# Designing a nanobody against the cell wall assembly regulator SMI1

A tryptophan sits in a loop of SMI1, a cell wall assembly regulator from *Nonomuraea dietziae*. The site around it includes an acid-rich helical stretch and a loop in which two glycines flank a leucine.

Target sequence: MRKLNAKVARAVDRQWRRIEAWLKTNAPRSHRTLGKPGEPEVIAAAEAEMGSLFPDDLRASLLRHDGVVHLDDVGAFGFLGNSNASVREIRDTWRQLCLIDDEDDGTQGFTDPRTEWWDGRMLPFGSDGLGNHLVVDSVKRDVGDTDHEGVMSFTPGGVRIRSYYALLKATADAMEDGGTIGYWKPEAVAGVLRWKAL

Starting nanobody: QVQLQESGGGLVQPGGSLRLSCAASGDLRLFLSMGWYRQSPGKQRELVATIETFGRTYHVYSVKGRFTISRENAKNAWYLQMNSLKPEDTGVYYCHAERARRPDSWGQGTQVTVSS

All structures and binding outcomes here come from computation, and none has been measured. Residues are numbered sequentially along each chain, without an antibody numbering scheme.

The binder starts with all three recognition loops engaged. CDR1 lies against target Gln96 and Ile100, CDR2 spans target Glu89 and the loop around Gly129, and CDR3 reaches target Asp104 and the tryptophan, Trp117. Each trial mutates the incumbent, the best design so far.

## Trial 1: Leu32Arg + Arg101Glu

Leu32Arg + Arg101Glu greatly reduces predicted binding, so the starting design stays. Binder Leu32 rests against target Ile100, Trp117 and His148, while binder Arg101 touches Trp117 and forms a salt bridge with target Asp104. The variant cannot be placed reliably. A charge in a largely nonpolar patch, or an acid facing another acid, could be responsible.

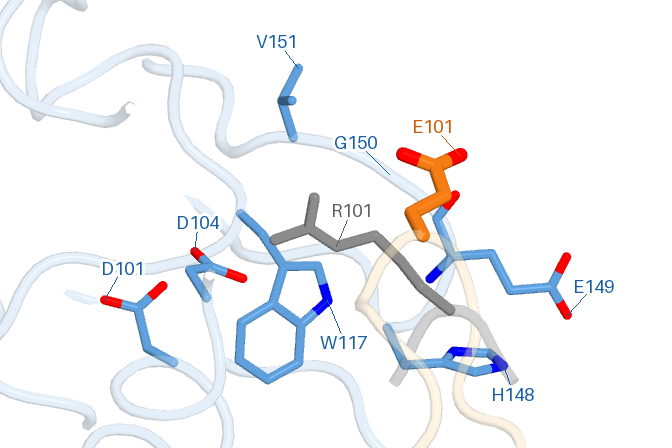
Arg101Glu near target Asp104, Trp117 and Glu149, with the old side chain gray, the new one orange and target residues blue. Here and below, any dashes link polar atoms that lie close in one sampled model; the text goes by what most predictions agree on, which may be fewer bonds.

## Trial 2: Arg56Tyr + Tyr58Ser

Arg56Tyr + Tyr58Ser is predicted to weaken binding and is dropped. In CDR2, Arg56 pairs with target Glu89 and hydrogen-bonds to the backbone of Ser83 and Asn84. Binder Tyr58 hydrogen-bonds to target Ser127 and lies against Gly129. The variant's binding orientation is uncertain, and either mutation could account for the loss.

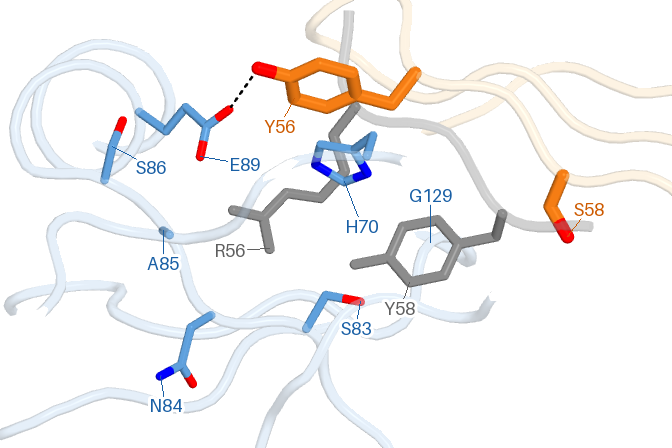
Arg56Tyr + Tyr58Ser with target His70, Ser83, Asn84, Glu89 and Gly129.

## Trial 3: Asp104Gly

Asp104Gly, in the binder's CDR3, improves predicted binding and joins the incumbent. Neither residue makes a lasting target contact, and binder Arg56 loses its backbone bond to target Ser83, so contacts do not explain the gain. Removing a negative charge may suit this acidic site, or glycine may relax the loop.

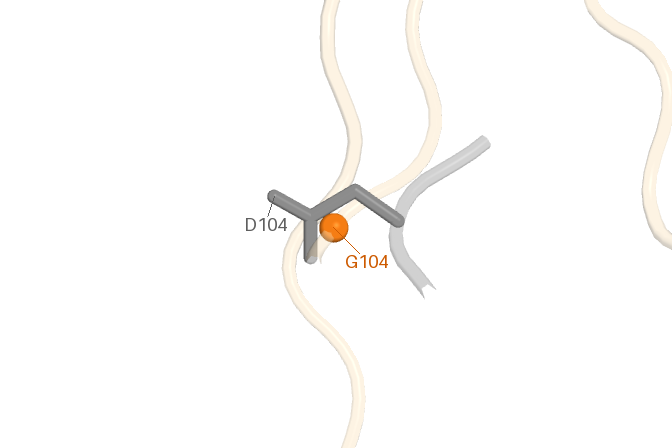
Binder Asp104Gly, with no target residue near enough to draw.

## Trial 4: Phe31Val + Leu32Tyr

With Phe31Val + Leu32Tyr, the modelled interaction gets much weaker, and the incumbent stands. In CDR1, Phe31 bonds to target Gln96 through its backbone, which valine could also do in principle. Tyrosine may be too large for Leu32's place against target Ile100, Trp117 and His148, but there is no dependable model of this complex to check.

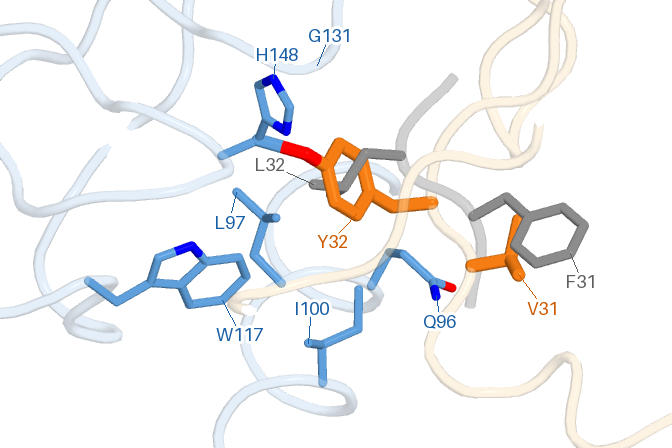
Phe31Val + Leu32Tyr beside target Gln96, Ile100, Trp117 and His148.

## Trial 5: Arg56Asn + Tyr58Val

Arg56Asn + Tyr58Val brings a predicted loss and is discarded. Binder Asn56 only grazes target His70 and Glu89, without the salt bridge. Binder Val58 meets His70, whereas tyrosine lay along target Ser127, Asp128 and Gly129. CDR1 also loses packing against target Trp117 and Leu130, suggesting that the disturbance spreads beyond CDR2.

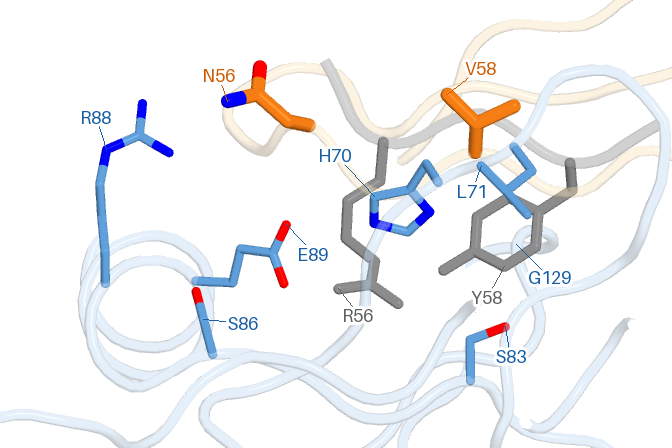
Arg56Asn + Tyr58Val with target His70, Glu89 and Gly129.

## Trial 6: Ser33His + Tyr58Ser

The Ser33His + Tyr58Ser variant is predicted to bind far worse and is set aside. In CDR1, position 33 moves its hydrogen bond from the backbone of target Gly129 to that of Leu130. Binder Ser58 makes no consistent contact, and binder Leu47 and Thr50 lose their hold on the same target loop. Together, the mutations appear to loosen this part of the interface.

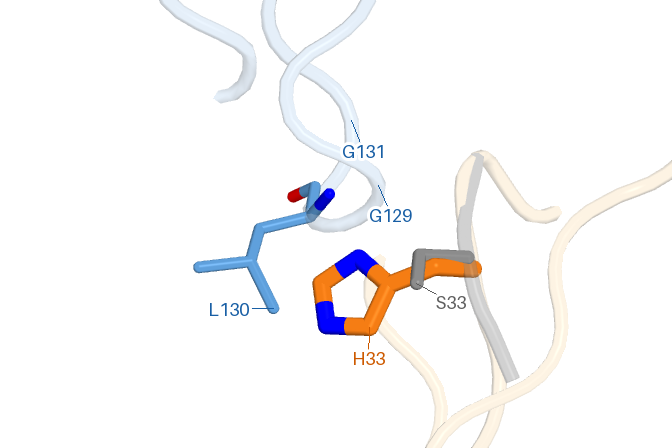
Ser33His beside target Gly129, Leu130 and Gly131.

## Trial 7: Leu32Pro + Ala100Pro

Leu32Pro + Ala100Pro is predicted to strengthen binding, and both prolines are kept. Binder Pro32 retains only target Ile100 among leucine's partners, while Pro100 in CDR3 touches target Trp117 as alanine did. The binder shifts: its Leu30 reaches Ile100 and its Glu52 bonds to the backbone of target Gly129, though it also nears the acidic Asp128. Binder Phe31 and Ser33 lose their hydrogen bonds. Proline restricts backbone motion and may steady the loops, but neither mutation can be credited alone.

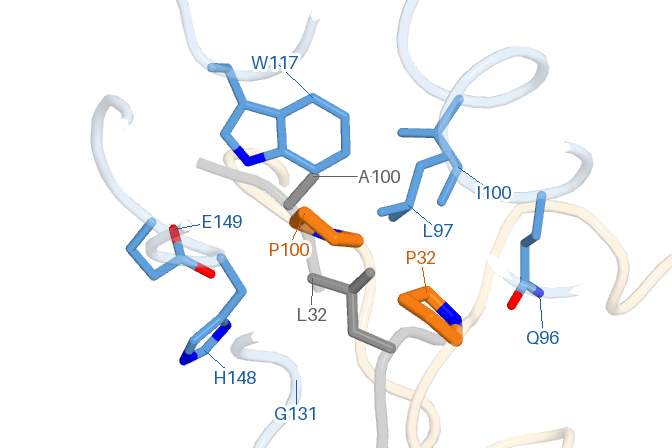
Leu32Pro + Ala100Pro with target Ile100, Trp117 and His148.

## Trial 8: Leu30Arg

Predicted binding is reduced by Leu30Arg, so leucine stays in CDR1. Arginine still lies against target Leu99, Ile100 and Glu103 and adds a salt bridge to Glu103, but binder Arg99 loses its bridge to target Asp104. The new ion pair is thus only a trade, and leucine probably suits the nonpolar neighbours better.

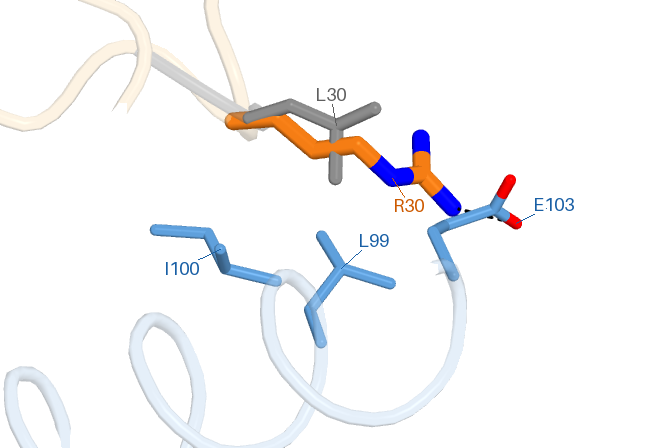
Leu30Arg against target Leu99, Ile100 and Glu103.

## Trial 9: Arg101Val

Arg101Val makes the modelled interaction weaker and is not retained. In CDR3, valine still touches target Asp104 and Trp117, but the salt bridge and the contacts with target Glu149 disappear. This single mutation suggests that arginine's reach and positive charge matter between these two acids.

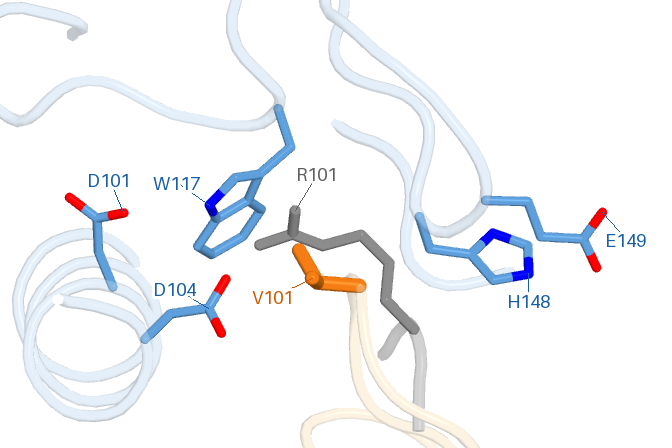
Arg101Val near target Asp104, Trp117 and Glu149.

## Trial 10: Ser33Leu + Arg56Gly

Ser33Leu + Arg56Gly yields a predicted gain and becomes the incumbent. Binder Ser33 has no stable partner by now, whereas leucine nestles against target Leu130 and His148. Binder Gly56 gives up arginine's network, including the bridge to target Glu89, and bonds through its backbone to Ser127. Binder Glu52 gains contacts with target Leu130 and Gly131, while Thr53 and Phe54 lose some with the helix. A closer fit to the target loop may outweigh these losses, though the two mutations' shares are unknown.

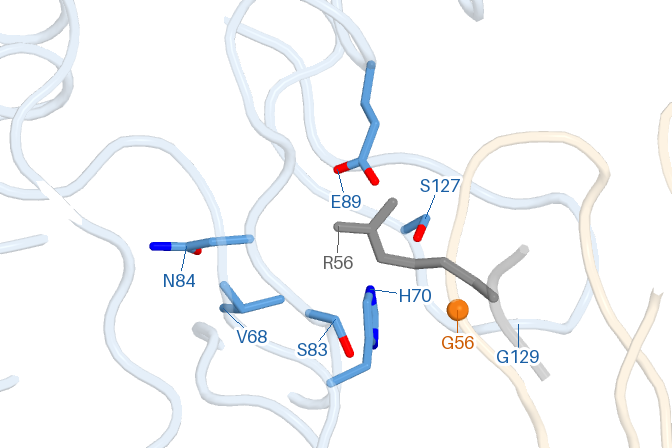
Arg56Gly with target His70, Ser83, Asn84, Glu89 and Ser127.

## Trial 11: Tyr58Phe

Tyr58Phe leaves predicted binding essentially unchanged, and tyrosine remains. Both rings cover target Gly129 and Leu130 from CDR2. The hydroxyl therefore looks dispensable at this stage, while the earlier paired losses with serine and valine are consistent with a role for the ring.

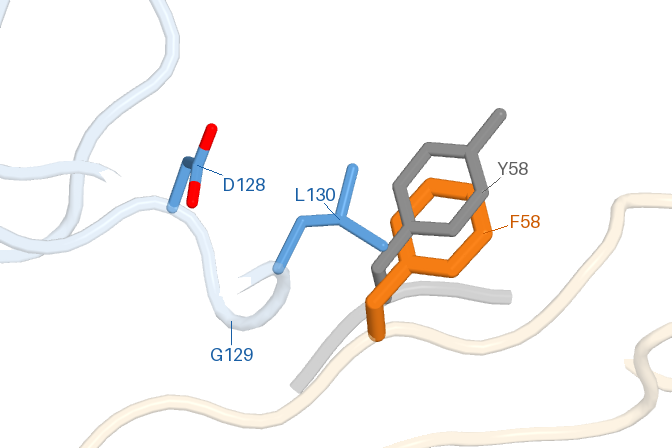
Tyr58Phe beside target Asp128, Gly129 and Leu130.

## Trial 12: Thr50Glu + Gly55Glu

Thr50Glu + Gly55Glu causes a large predicted loss and is rejected. In CDR2, Thr50 hydrogen-bonds to the backbone of target Gly129, and Gly55 just brushes Ser127. No trustworthy arrangement emerges for the variant. The longer, acidic side chains could crowd the target loop or be repelled by its Asp128.

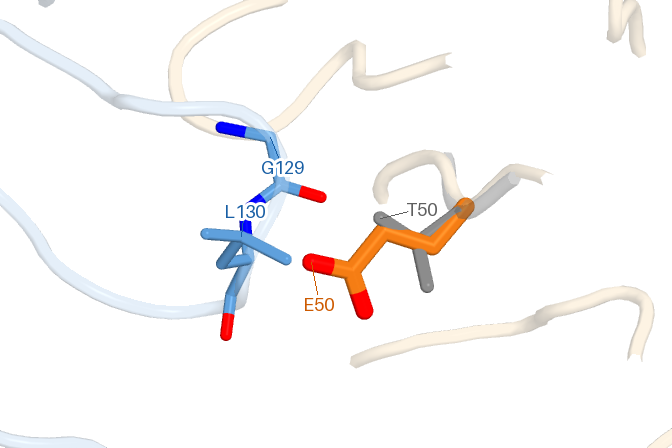
Thr50Glu, overlaid on the earlier design's pose, near target Gly129 and Leu130.

## Trial 13: Pro32Ser

The Pro32Ser variant is predicted to bind about as well as the incumbent, which keeps proline. Serine replaces firm contact with target Ile100 by glancing contacts with Gln96, Ile100 and His148. Binder Phe31 and Thr53 regain hydrogen bonds to Gln96, which may compensate. Proline's rigidity does not seem essential here.

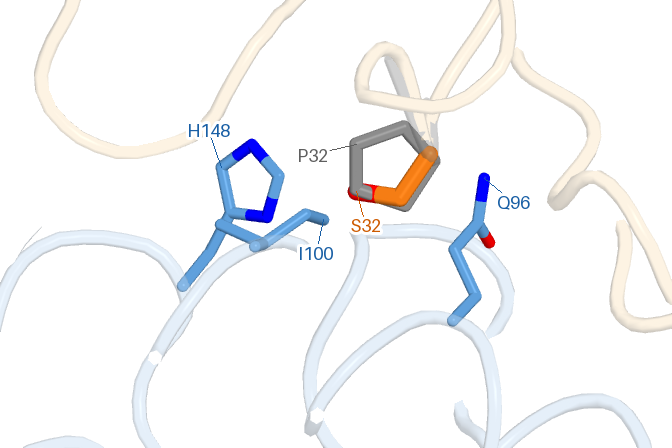
Pro32Ser with target Gln96, Ile100 and His148.

## Trial 14: Phe54His

Predicted binding holds level with Phe54His, so the incumbent is unaltered. Histidine preserves this CDR2 position's packing against target Asp92 and Gln96 and adds Thr93. This polar helix face apparently accepts either flat ring.

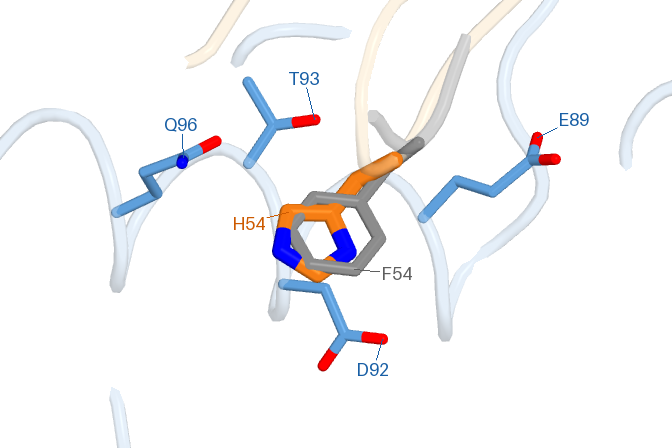
Phe54His against target Glu89, Asp92, Thr93 and Gln96.

## Trial 15: Thr50Val + Phe54Asn

Thr50Val + Phe54Asn is predicted to weaken binding, and neither mutation is kept. Valine resembles threonine in shape but lacks the hydroxyl, and the bond to target Gly129 goes. Binder Glu52 also loses its bonds to the backbone of target Gly129 and Leu130. Binder Asn54 hydrogen-bonds to target Thr93 and the Glu89 backbone, but this seems insufficient to replace the lost loop bonds and ring packing.

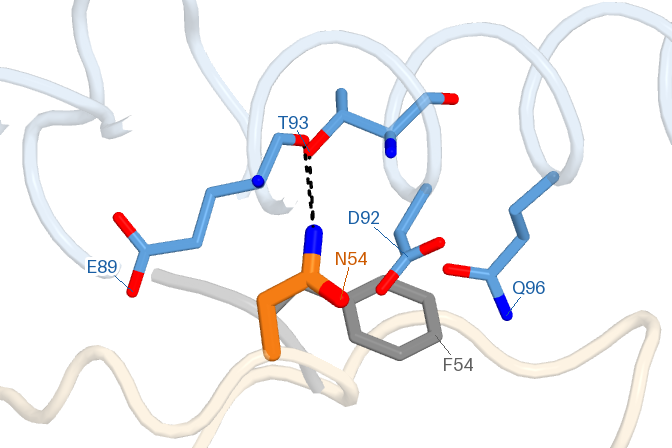
Phe54Asn near target Glu89, Asp92, Thr93 and Gln96.

## Trial 16: Arg102Pro

Arg102Pro reduces predicted binding, leaving the incumbent in place. This CDR3 arginine forms a salt bridge with target Asp104, whereas proline finds no regular partner. Neighbouring binder Arg101 also lets go of target Trp117 and Glu149, so the cost may reflect both the missing charge and a reshaped loop.

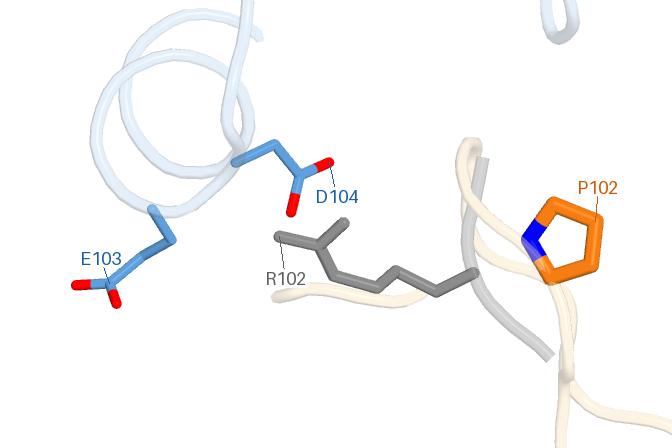
Arg102Pro near target Glu103 and Asp104.

## What the target wants from a binder

The best design carries Leu32Pro + Ser33Leu + Arg56Gly + Ala100Pro + Asp104Gly. It is predicted to bind far better than the starting nanobody, and its interface is modelled with confidence.

Final sequence: QVQLQESGGGLVQPGGSLRLSCAASGDLRLFPLMGWYRQSPGKQRELVATIETFGGTYHVYSVKGRFTISRENAKNAWYLQMNSLKPEDTGVYYCHAERPRRPGSWGQGTQVTVSS

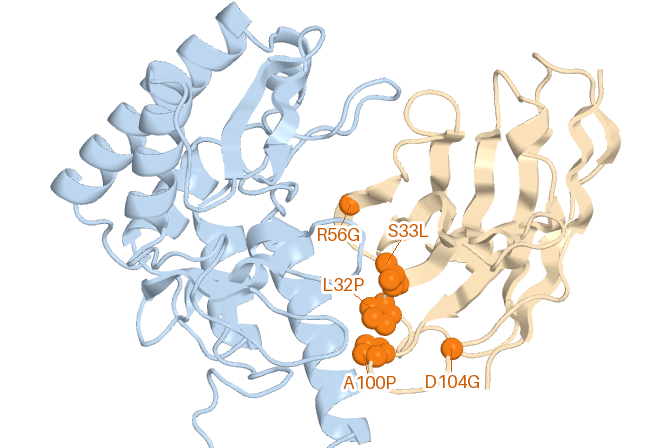
The final complex, with the target pale blue, the binder pale orange and side chains that differ from the start as orange spheres.

The predictions favor a positively charged CDR3, with Arg99, Arg101 and Arg102 gathered around target Asp104, and glycine over aspartate at the binder's own position 104. They also favor nonpolar packing: binder Leu30 on target Leu99 and Ile100 and, on evidence from paired mutations, binder Leu33 on Leu130 and His148 and binder Pro100 on Trp117.

Along the target loop from Ser127 to Gly131, the preferred binder offers hydrogen bonds from Thr50, Glu52 and the backbone of Gly56, plus a tyrosine or phenylalanine ring at position 58. Facing the helix, position 54 accepts phenylalanine or histidine, and position 32 accepts proline or serine.

The predictions argue against arginine at binder position 30, valine at 101 and proline at 102. Less certainly, because these mutations come in pairs, they disfavor large residues at 32, histidine at 33, small residues at 58, valine at 50, and added acids at 50, 55 or 101.